# Mutating a minibinder against a Cupriavidus DUF3224 protein

The target is a DUF3224 domain-containing protein from Cupriavidus.

Target sequence: MVTYQTPAENSKYTQQLAIDIGDVPGHQIRLFEIQSTYPKDAPVFLGVRVKNSITRGQSDYVGADGRVSAYVLYFMENGDRIYGRYEGTSQGTVGEATGRRTVLGNTTLTGGSGKFRGIRGTLHSSSIADPSKGFVETKNEGVYWLEKE

Starting binder: MKRIGDVEITIESSKENYTLTIRYLPKKGKPLLPQKETIPKEVISEEELLKFGERIAEMINELFELVREENQ

The predicted pose of the binder on its target:
């Protein structure tokens, strides 16, 4: 079992590219990269703390509503890595001028290196985000295991 | 099946796995697509899986209470 939070001050969008589709107002596809750190209460997998993570993904939104998918790389303090695939759904806040959105998603752990070879798992994520301001705050709850072999 | 606020939790059992389904089904607003995860029975008990689902439901309900539109 693993529970952790990523406060907004510990996450930042480091690359973003948006393309307007043009069929309805505000319809964009976007590529993004988020880098996150864990100075407090870092997630622990198999007794090792996460040093940082990188999320690289894409979204298909009308305004703040739509779907997002990504790949997550967890860089462990011992030098090993954990890999995951994220999928989520975003809803905007009606009447908000800020672009604020809520995102529910899940990261499936698909493997790792070294100590984490064969890791599997599922991590639920609940987020509040505003990419135009570089803001994202996430809470996570998950389970993981090692596949035998 | 268990409902907590606007979230419905379903646990299905097969010979080797549990499947956890989480559905956001608000009274007002749009439901979201179900989230499903399959977890081997050898790594989690049904009781632990239910507690995991309950924690997820609490997180979802808390998130959407902050941004939920109330019916007038």
């Amino acid at each position: 079992m693993v529970t952790y939070q990523t406060p907004a001050e510990n996450s930042k969008y480091t690359q973003q590219l948006a393309i307007d589709i043009g069929d309805v107002p505000g319809h964009q596809i976007r590529l993004f990269e988020i880098q996150s750190t864990y100075p407090k209460d870092a997630p622990v997998f198999l007794g090792v703390r996460v040093k940082n993570s990188i999320t690289r993904g894409q979204s298909d939104y009308v305004g703040a509503d739509g779907r997002v998918s990504a790949y997550v790389l967890y860089f462990m303090e011992n030098g090993d890595r954990i890999y995951g695939r994220y999928e989520g759904t975003s809803q905007g806040t009606v009447g908000e001028a800020t672009g604020r959105r809520t995102v529910l998603g899940n990261t499936t752990l698909t493997g790792g290196s070294g100590k984490f070879r064969g890791i599997r798992g599922t991590l639920h994520s609940s987020s509040i985000a505003d990419p135009s301001k570089g803001f994202v705050e996430t809470k996570n709850e998950g389970v993981y295991w090692l596949e035998k072999e | 099946m268990k409902r907590i606020g606007d979230v419905e939790i379903t646990i299905e059992s097969s010979k080797e796995n549990y499947t956890l389904t989480i559905r956001y089904l608000p009274k007002k607003g749009k439901p979201l697509l179900p989230q499903k995860e399959t977890i081997p029975k050898e790594v989690i008990s049904e009781e632990e899986l239910l507690k995991f689902g309950e924690r997820i439901a609490e997180m979802i309900n808390e998130l959407f209470e902050l941004v939920r539109e109330e019916n007038q």

All structures here are computed models, and all outcomes are predictions rather than measurements.

## 1. L32Y

Binder Leu32 sits in a loop against target Gln91 and Leu104. Tyrosine here is predicted to be beneficial, and this candidate becomes the parent, the design to which further mutations are applied and compared. Tyr32 keeps both contacts, reaches target Thr89 and Ser90, and hydrogen-bonds to the Thr102 backbone. A broad ring with a polar tip probably suits these partly polar strands.

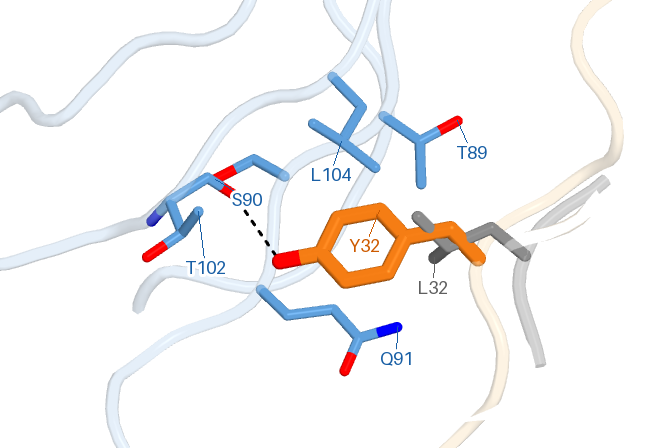
L32Y, with the old side chain gray, the new one orange, and target Thr89, Ser90, Gln91, Thr102 and Leu104 blue. Only one of the repeated predictions is pictured each time, with dashes for its possible hydrogen bonds; the discussion ignores those that don't recur across predictions.

## 2. K30L and Y32G

In the binder loop, Lys30 makes a backbone hydrogen bond to target Gln91, which the Tyr32 ring also touches. Replacing both is predicted to be deleterious. Leu30 only grazes Gln91 and Gly32 has no lasting contact. Losing the ring is a plausible cause, though either mutation may contribute.

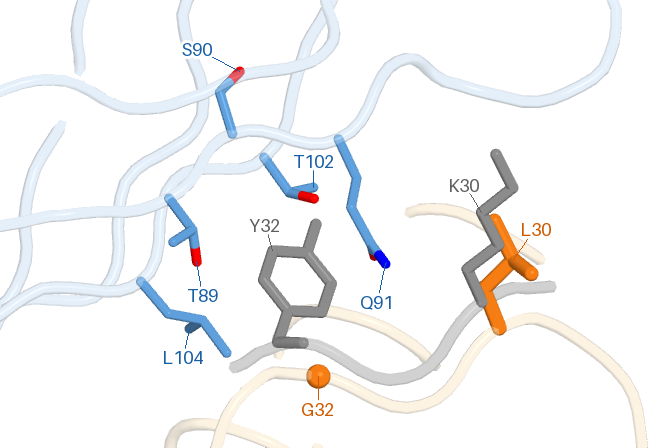
K30L and Y32G near target Thr89, Gln91 and Leu104.

## 3. Y32T

This candidate alters only the binder tyrosine spanning target Thr89, Gln91 and Leu104. The predicted effect is deleterious. Thr32 finds no stable partner, and nearby binder Tyr24, Lys30 and Leu33 lose contacts too, suggesting that the ring helps seat the whole loop.

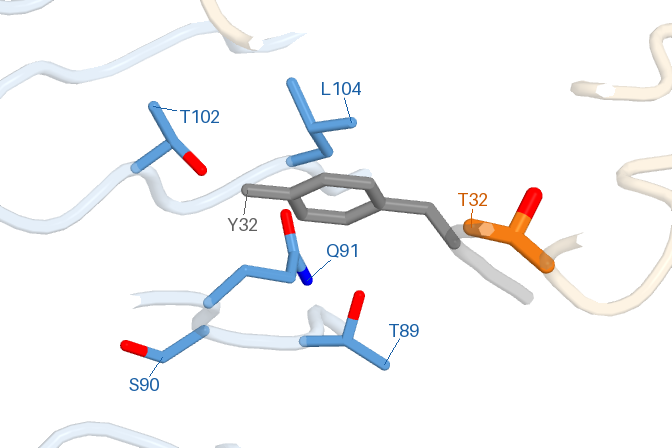
Y32T beside target Thr89, Gln91, Thr102 and Leu104.

## 4. N71K

Asn71, at the end of the binder helix, brushes target Thr93 and Glu96. The mutation is predicted to be neutral and is not kept. Lys71 merely skims Thr93, so the position seems peripheral.

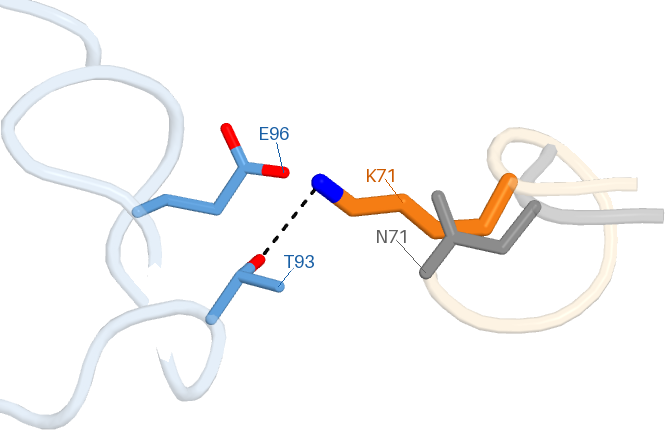
N71K with target Thr93 and Glu96.

## 5. K30R and F52E

Binder Lys30 has its backbone bond to target Gln91, while Phe52 in the binder helix covers target Met1, Thr122 and Glu141 through Val143. Together the mutations are predicted to be beneficial, giving a new parent.

Arg30 forms a salt bridge with target Asp65. Glu52 hydrogen-bonds to the target Gly142 backbone but brings its negative charge close to Glu141. The bridge may outweigh a mixed exchange at position 52, although this pair cannot separate the effects.

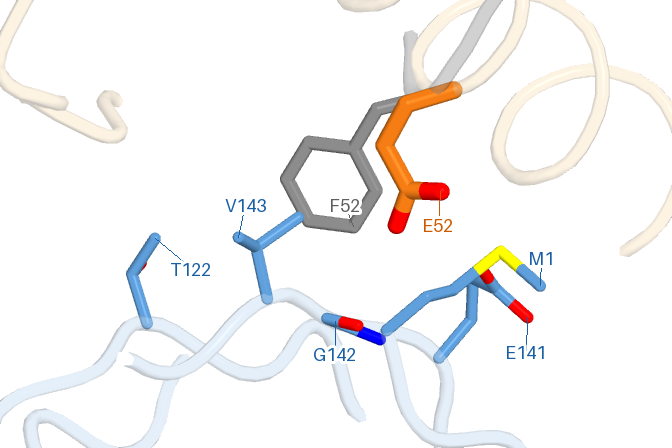
F52E among target Met1, Thr122, Glu141, Gly142 and Val143.

## 6. F64M

Phe64 in the binder helix rests on target Thr102 and Leu104. Methionine is predicted to be neutral, so the parent stands. Met64 touches the same residues, suggesting that hydrophobic bulk is enough without a ring.

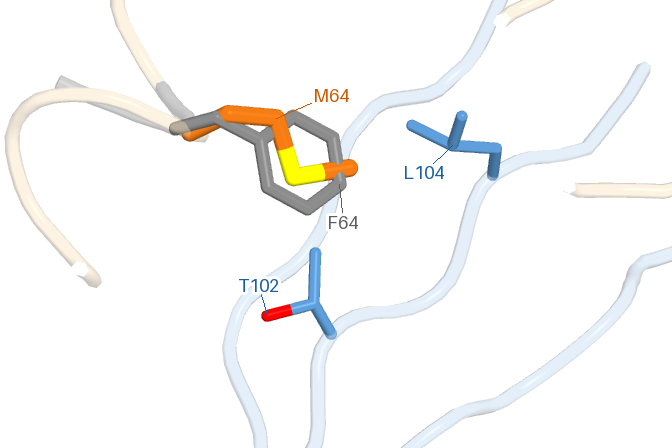
F64M against target Thr102 and Leu104.

## 7. E52A and V67A

On the binder helix, Glu52 meets target Glu141 through Val143, and Val67 meets target Ile128. The double mutation is predicted to be strongly deleterious. Ala52 loses its hold on the target, and Ala67 only brushes target Thr102. Methyl groups are probably too small to support the helix, but each site's share is unknown.

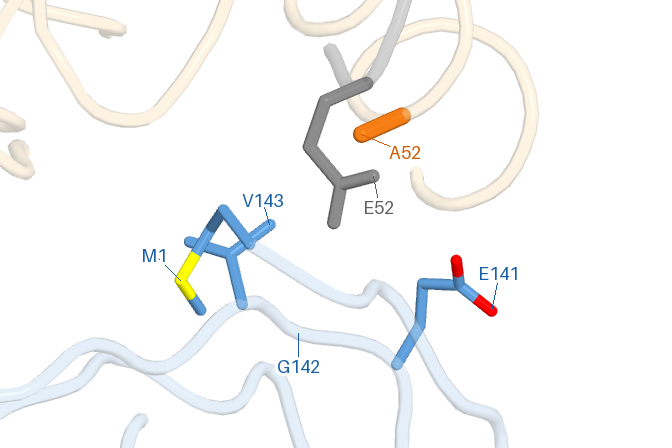
E52A near target Glu141, Gly142 and Val143.

## 8. R30G

Binder Arg30 pairs with target Asp65 and leans on Gln91. Glycine is predicted to be strongly deleterious. Gly30 makes a backbone hydrogen bond to Gln91, but the salt bridge disappears, as does binder Pro31's bond to Gln91. This isolates the value of arginine over glycine, which probably reflects both charge pairing and a steadier loop.

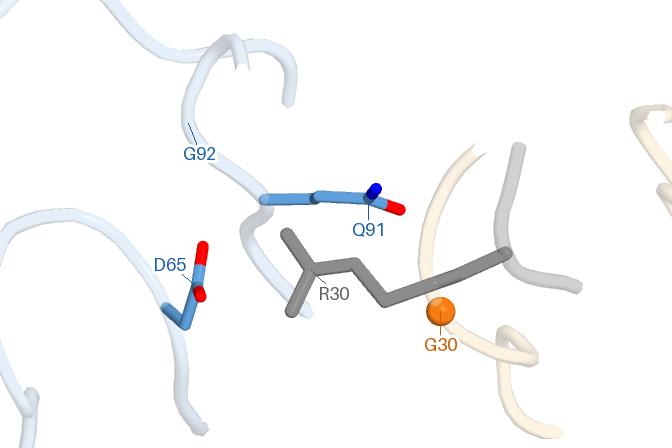
R30G with target Asp65, Gln91 and Gly92.

## 9. R30D and V43Q

Two binder loop residues change: Arg30, the partner of target Asp65, and Val43, which lies against target Trp145. This combination is predicted to be deleterious. Gln43 still touches Trp145, whereas Asp30 hardly reaches target Gln91 and cannot pair with another acid. The missing bridge is the likelier cause.

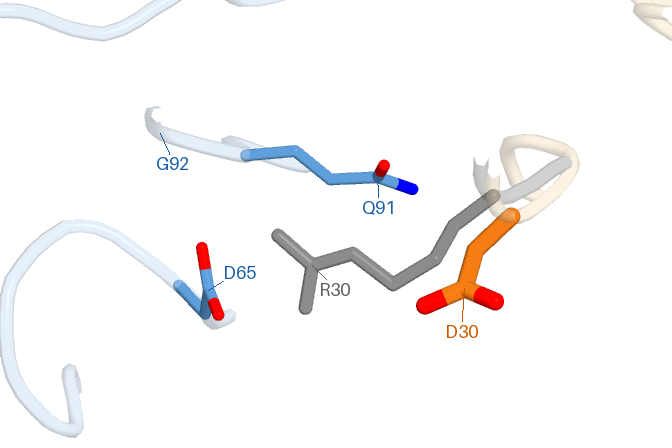
R30D beside target Asp65, Gln91 and Gly92.

## 10. Y32T and E70L

Binder Tyr32 covers the patch around target Gln91, and Glu70 in the binder helix bridges to target Arg100. The candidate is predicted to be deleterious. Thr32 retains only target Leu104, and Leu70 touches Arg100 without pairing charges. Y32T is already unfavorable alone in candidate 3, so the cost of E70L is unclear.

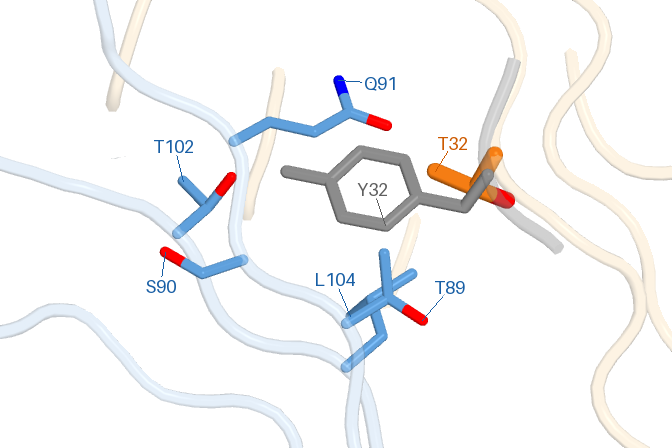
Y32T with target Thr89, Ser90, Gln91, Thr102 and Leu104.

## 11. E52K and F64N

Binder Glu52 bonds to the target Gly142 backbone beside Glu141, and binder Phe64 covers target Thr102 and Leu104. A strongly deleterious effect is predicted. Lys52 contacts target Met1 and Glu141 through Val143, but loses the hydrogen bond and gains no salt bridge. Asn64 loses Leu104 and scarcely meets Thr102. Either loss could outweigh the relief of charge repulsion.

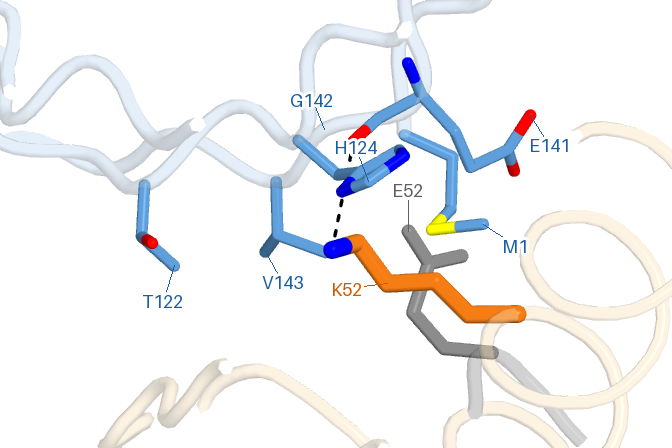
E52K among target Met1, Glu141, Gly142 and Val143.

## 12. L66K

Leu66 in the binder helix has no consistent target contact. Lysine is predicted to be beneficial and is carried forward. Lys66 lies along target Ile128 and forms a salt bridge with Glu137. Its hydrocarbon stem and charged tip seem well matched to this hydrophobic spot beside an acid.

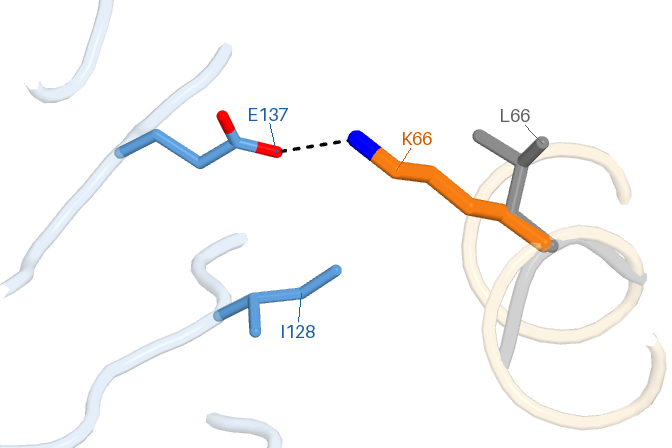
L66K with target Ile128 and Glu137.

## 13. R30Q and Q35V

Binder Arg30 engages target Asp65, Gln91 and Gly92, while Gln35 on a binder strand touches target Gly105. The pair is predicted to be deleterious. Val35 keeps Gly105 and adds target Asn106, but Gln30 has only a glancing contact with Gln91. The added packing apparently cannot replace arginine's polar interactions.

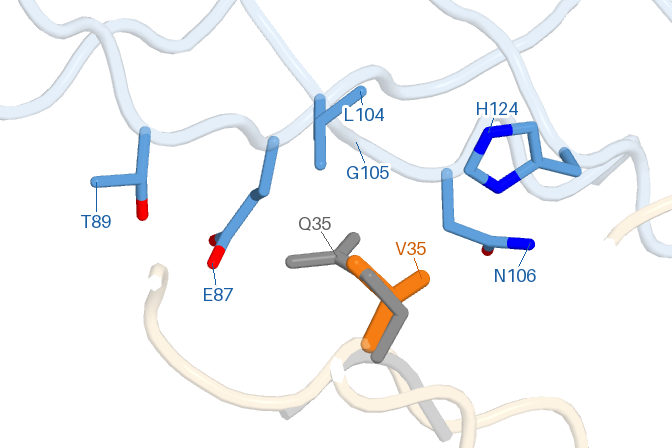
Q35V near target Leu104, Gly105, Asn106 and His124.

## 14. R30H and K66V

Binder Arg30 and Lys66 pair with target Asp65 and Glu137, respectively. Mutating both is predicted to be strongly deleterious. His30 has just a backbone hydrogen bond to target Gln91, and Val66 falls out of contact. Losing salt bridges from both loop and helix probably explains the large effect.

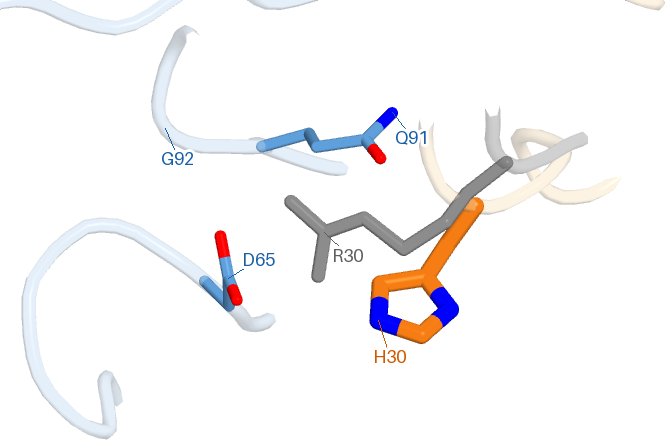
R30H beside target Asp65, Gln91 and Gly92.

## 15. L33P and E37S

Leu33 in the binder loop touches target Arg67. Glu37, on a binder strand, hydrogen-bonds to target Asn106 and rests on Thr122. The mutations are predicted to be beneficial, and the candidate becomes the parent.

Pro33 meets target Thr89, while Ser37 keeps Thr122 and hydrogen-bonds to target His124. Binder Ile22 and Met59 also gain contact with His124, though binder Ile60 loses it. Proline may stiffen the loop and serine may allow a closer fit, but neither is tested alone.

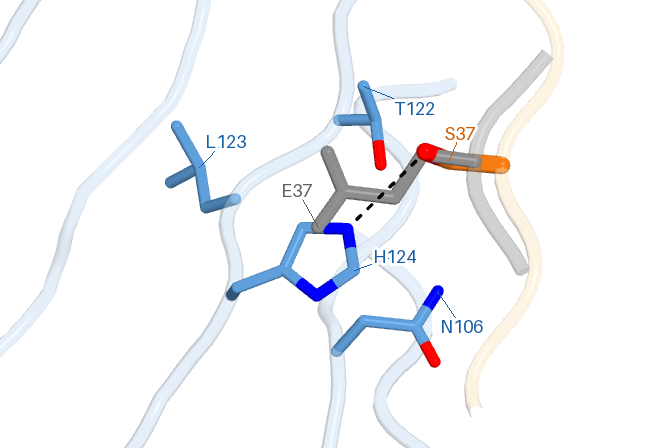
E37S with target Asn106, Thr122, Leu123 and His124.

## 16. E52F and K66L

Binder Glu52 contacts target Gly142 and Val143, and binder Lys66 engages target Ile128 and Glu137. Restoring both starting residues is predicted to be neutral, leaving the parent in place. Leu66 disengages, while Phe52 spreads over target Met1, Thr122, His124 and Glu141 through Val143. Since lysine outperforms leucine in candidate 12, phenylalanine may be compensating and could be at least as suitable as glutamate.

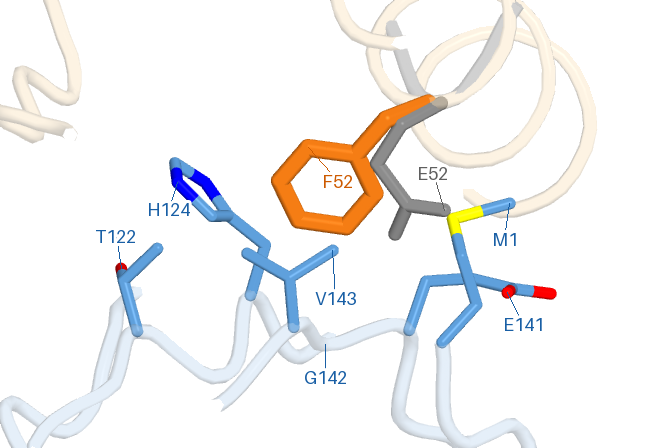
E52F among target Met1, Thr122, His124, Glu141, Gly142 and Val143.

## The resulting design

Candidate 15 is the best overall. It carries K30R, L32Y, L33P, E37S, F52E and L66K, is predicted to be far better than the start, and has a confidently modeled interface.

Final binder: MKRIGDVEITIESSKENYTLTIRYLPKKGRPYPPQKSTIPKEVISEEELLKEGERIAEMINELFEKVREENQ

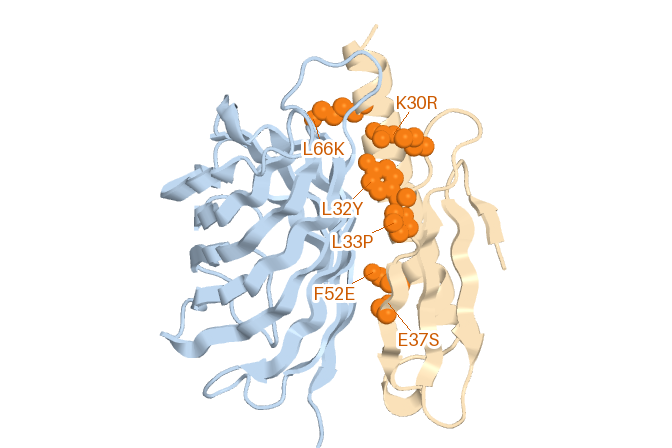
The final complex, with the target pale blue, the binder pale orange and the side chains that differ from the start as orange spheres.

## What this target wants from a binder

The predictions most clearly favor three binder residues: Tyr32 across target Thr89, Gln91 and Leu104, Arg30 opposite target Asp65, and Lys66 reaching target Ile128 and Glu137. Binder Pro33 and Ser37 are favored as a pair.

Binder position 52 appears to accept glutamate's hydrogen bond or phenylalanine's broad packing, and position 64 accepts phenylalanine or methionine. In the model, binder Ile39, Pro40 and Val43 cover target Trp145, while binder Ile56, Met59, Ile60 and Leu63 lie across the target strands, though none of these is tested alone.

The predictions disfavor shrinking binder Tyr32 or replacing Arg30. They also disfavor alanines at positions 52 and 67 together, and Lys52 combined with Asn64.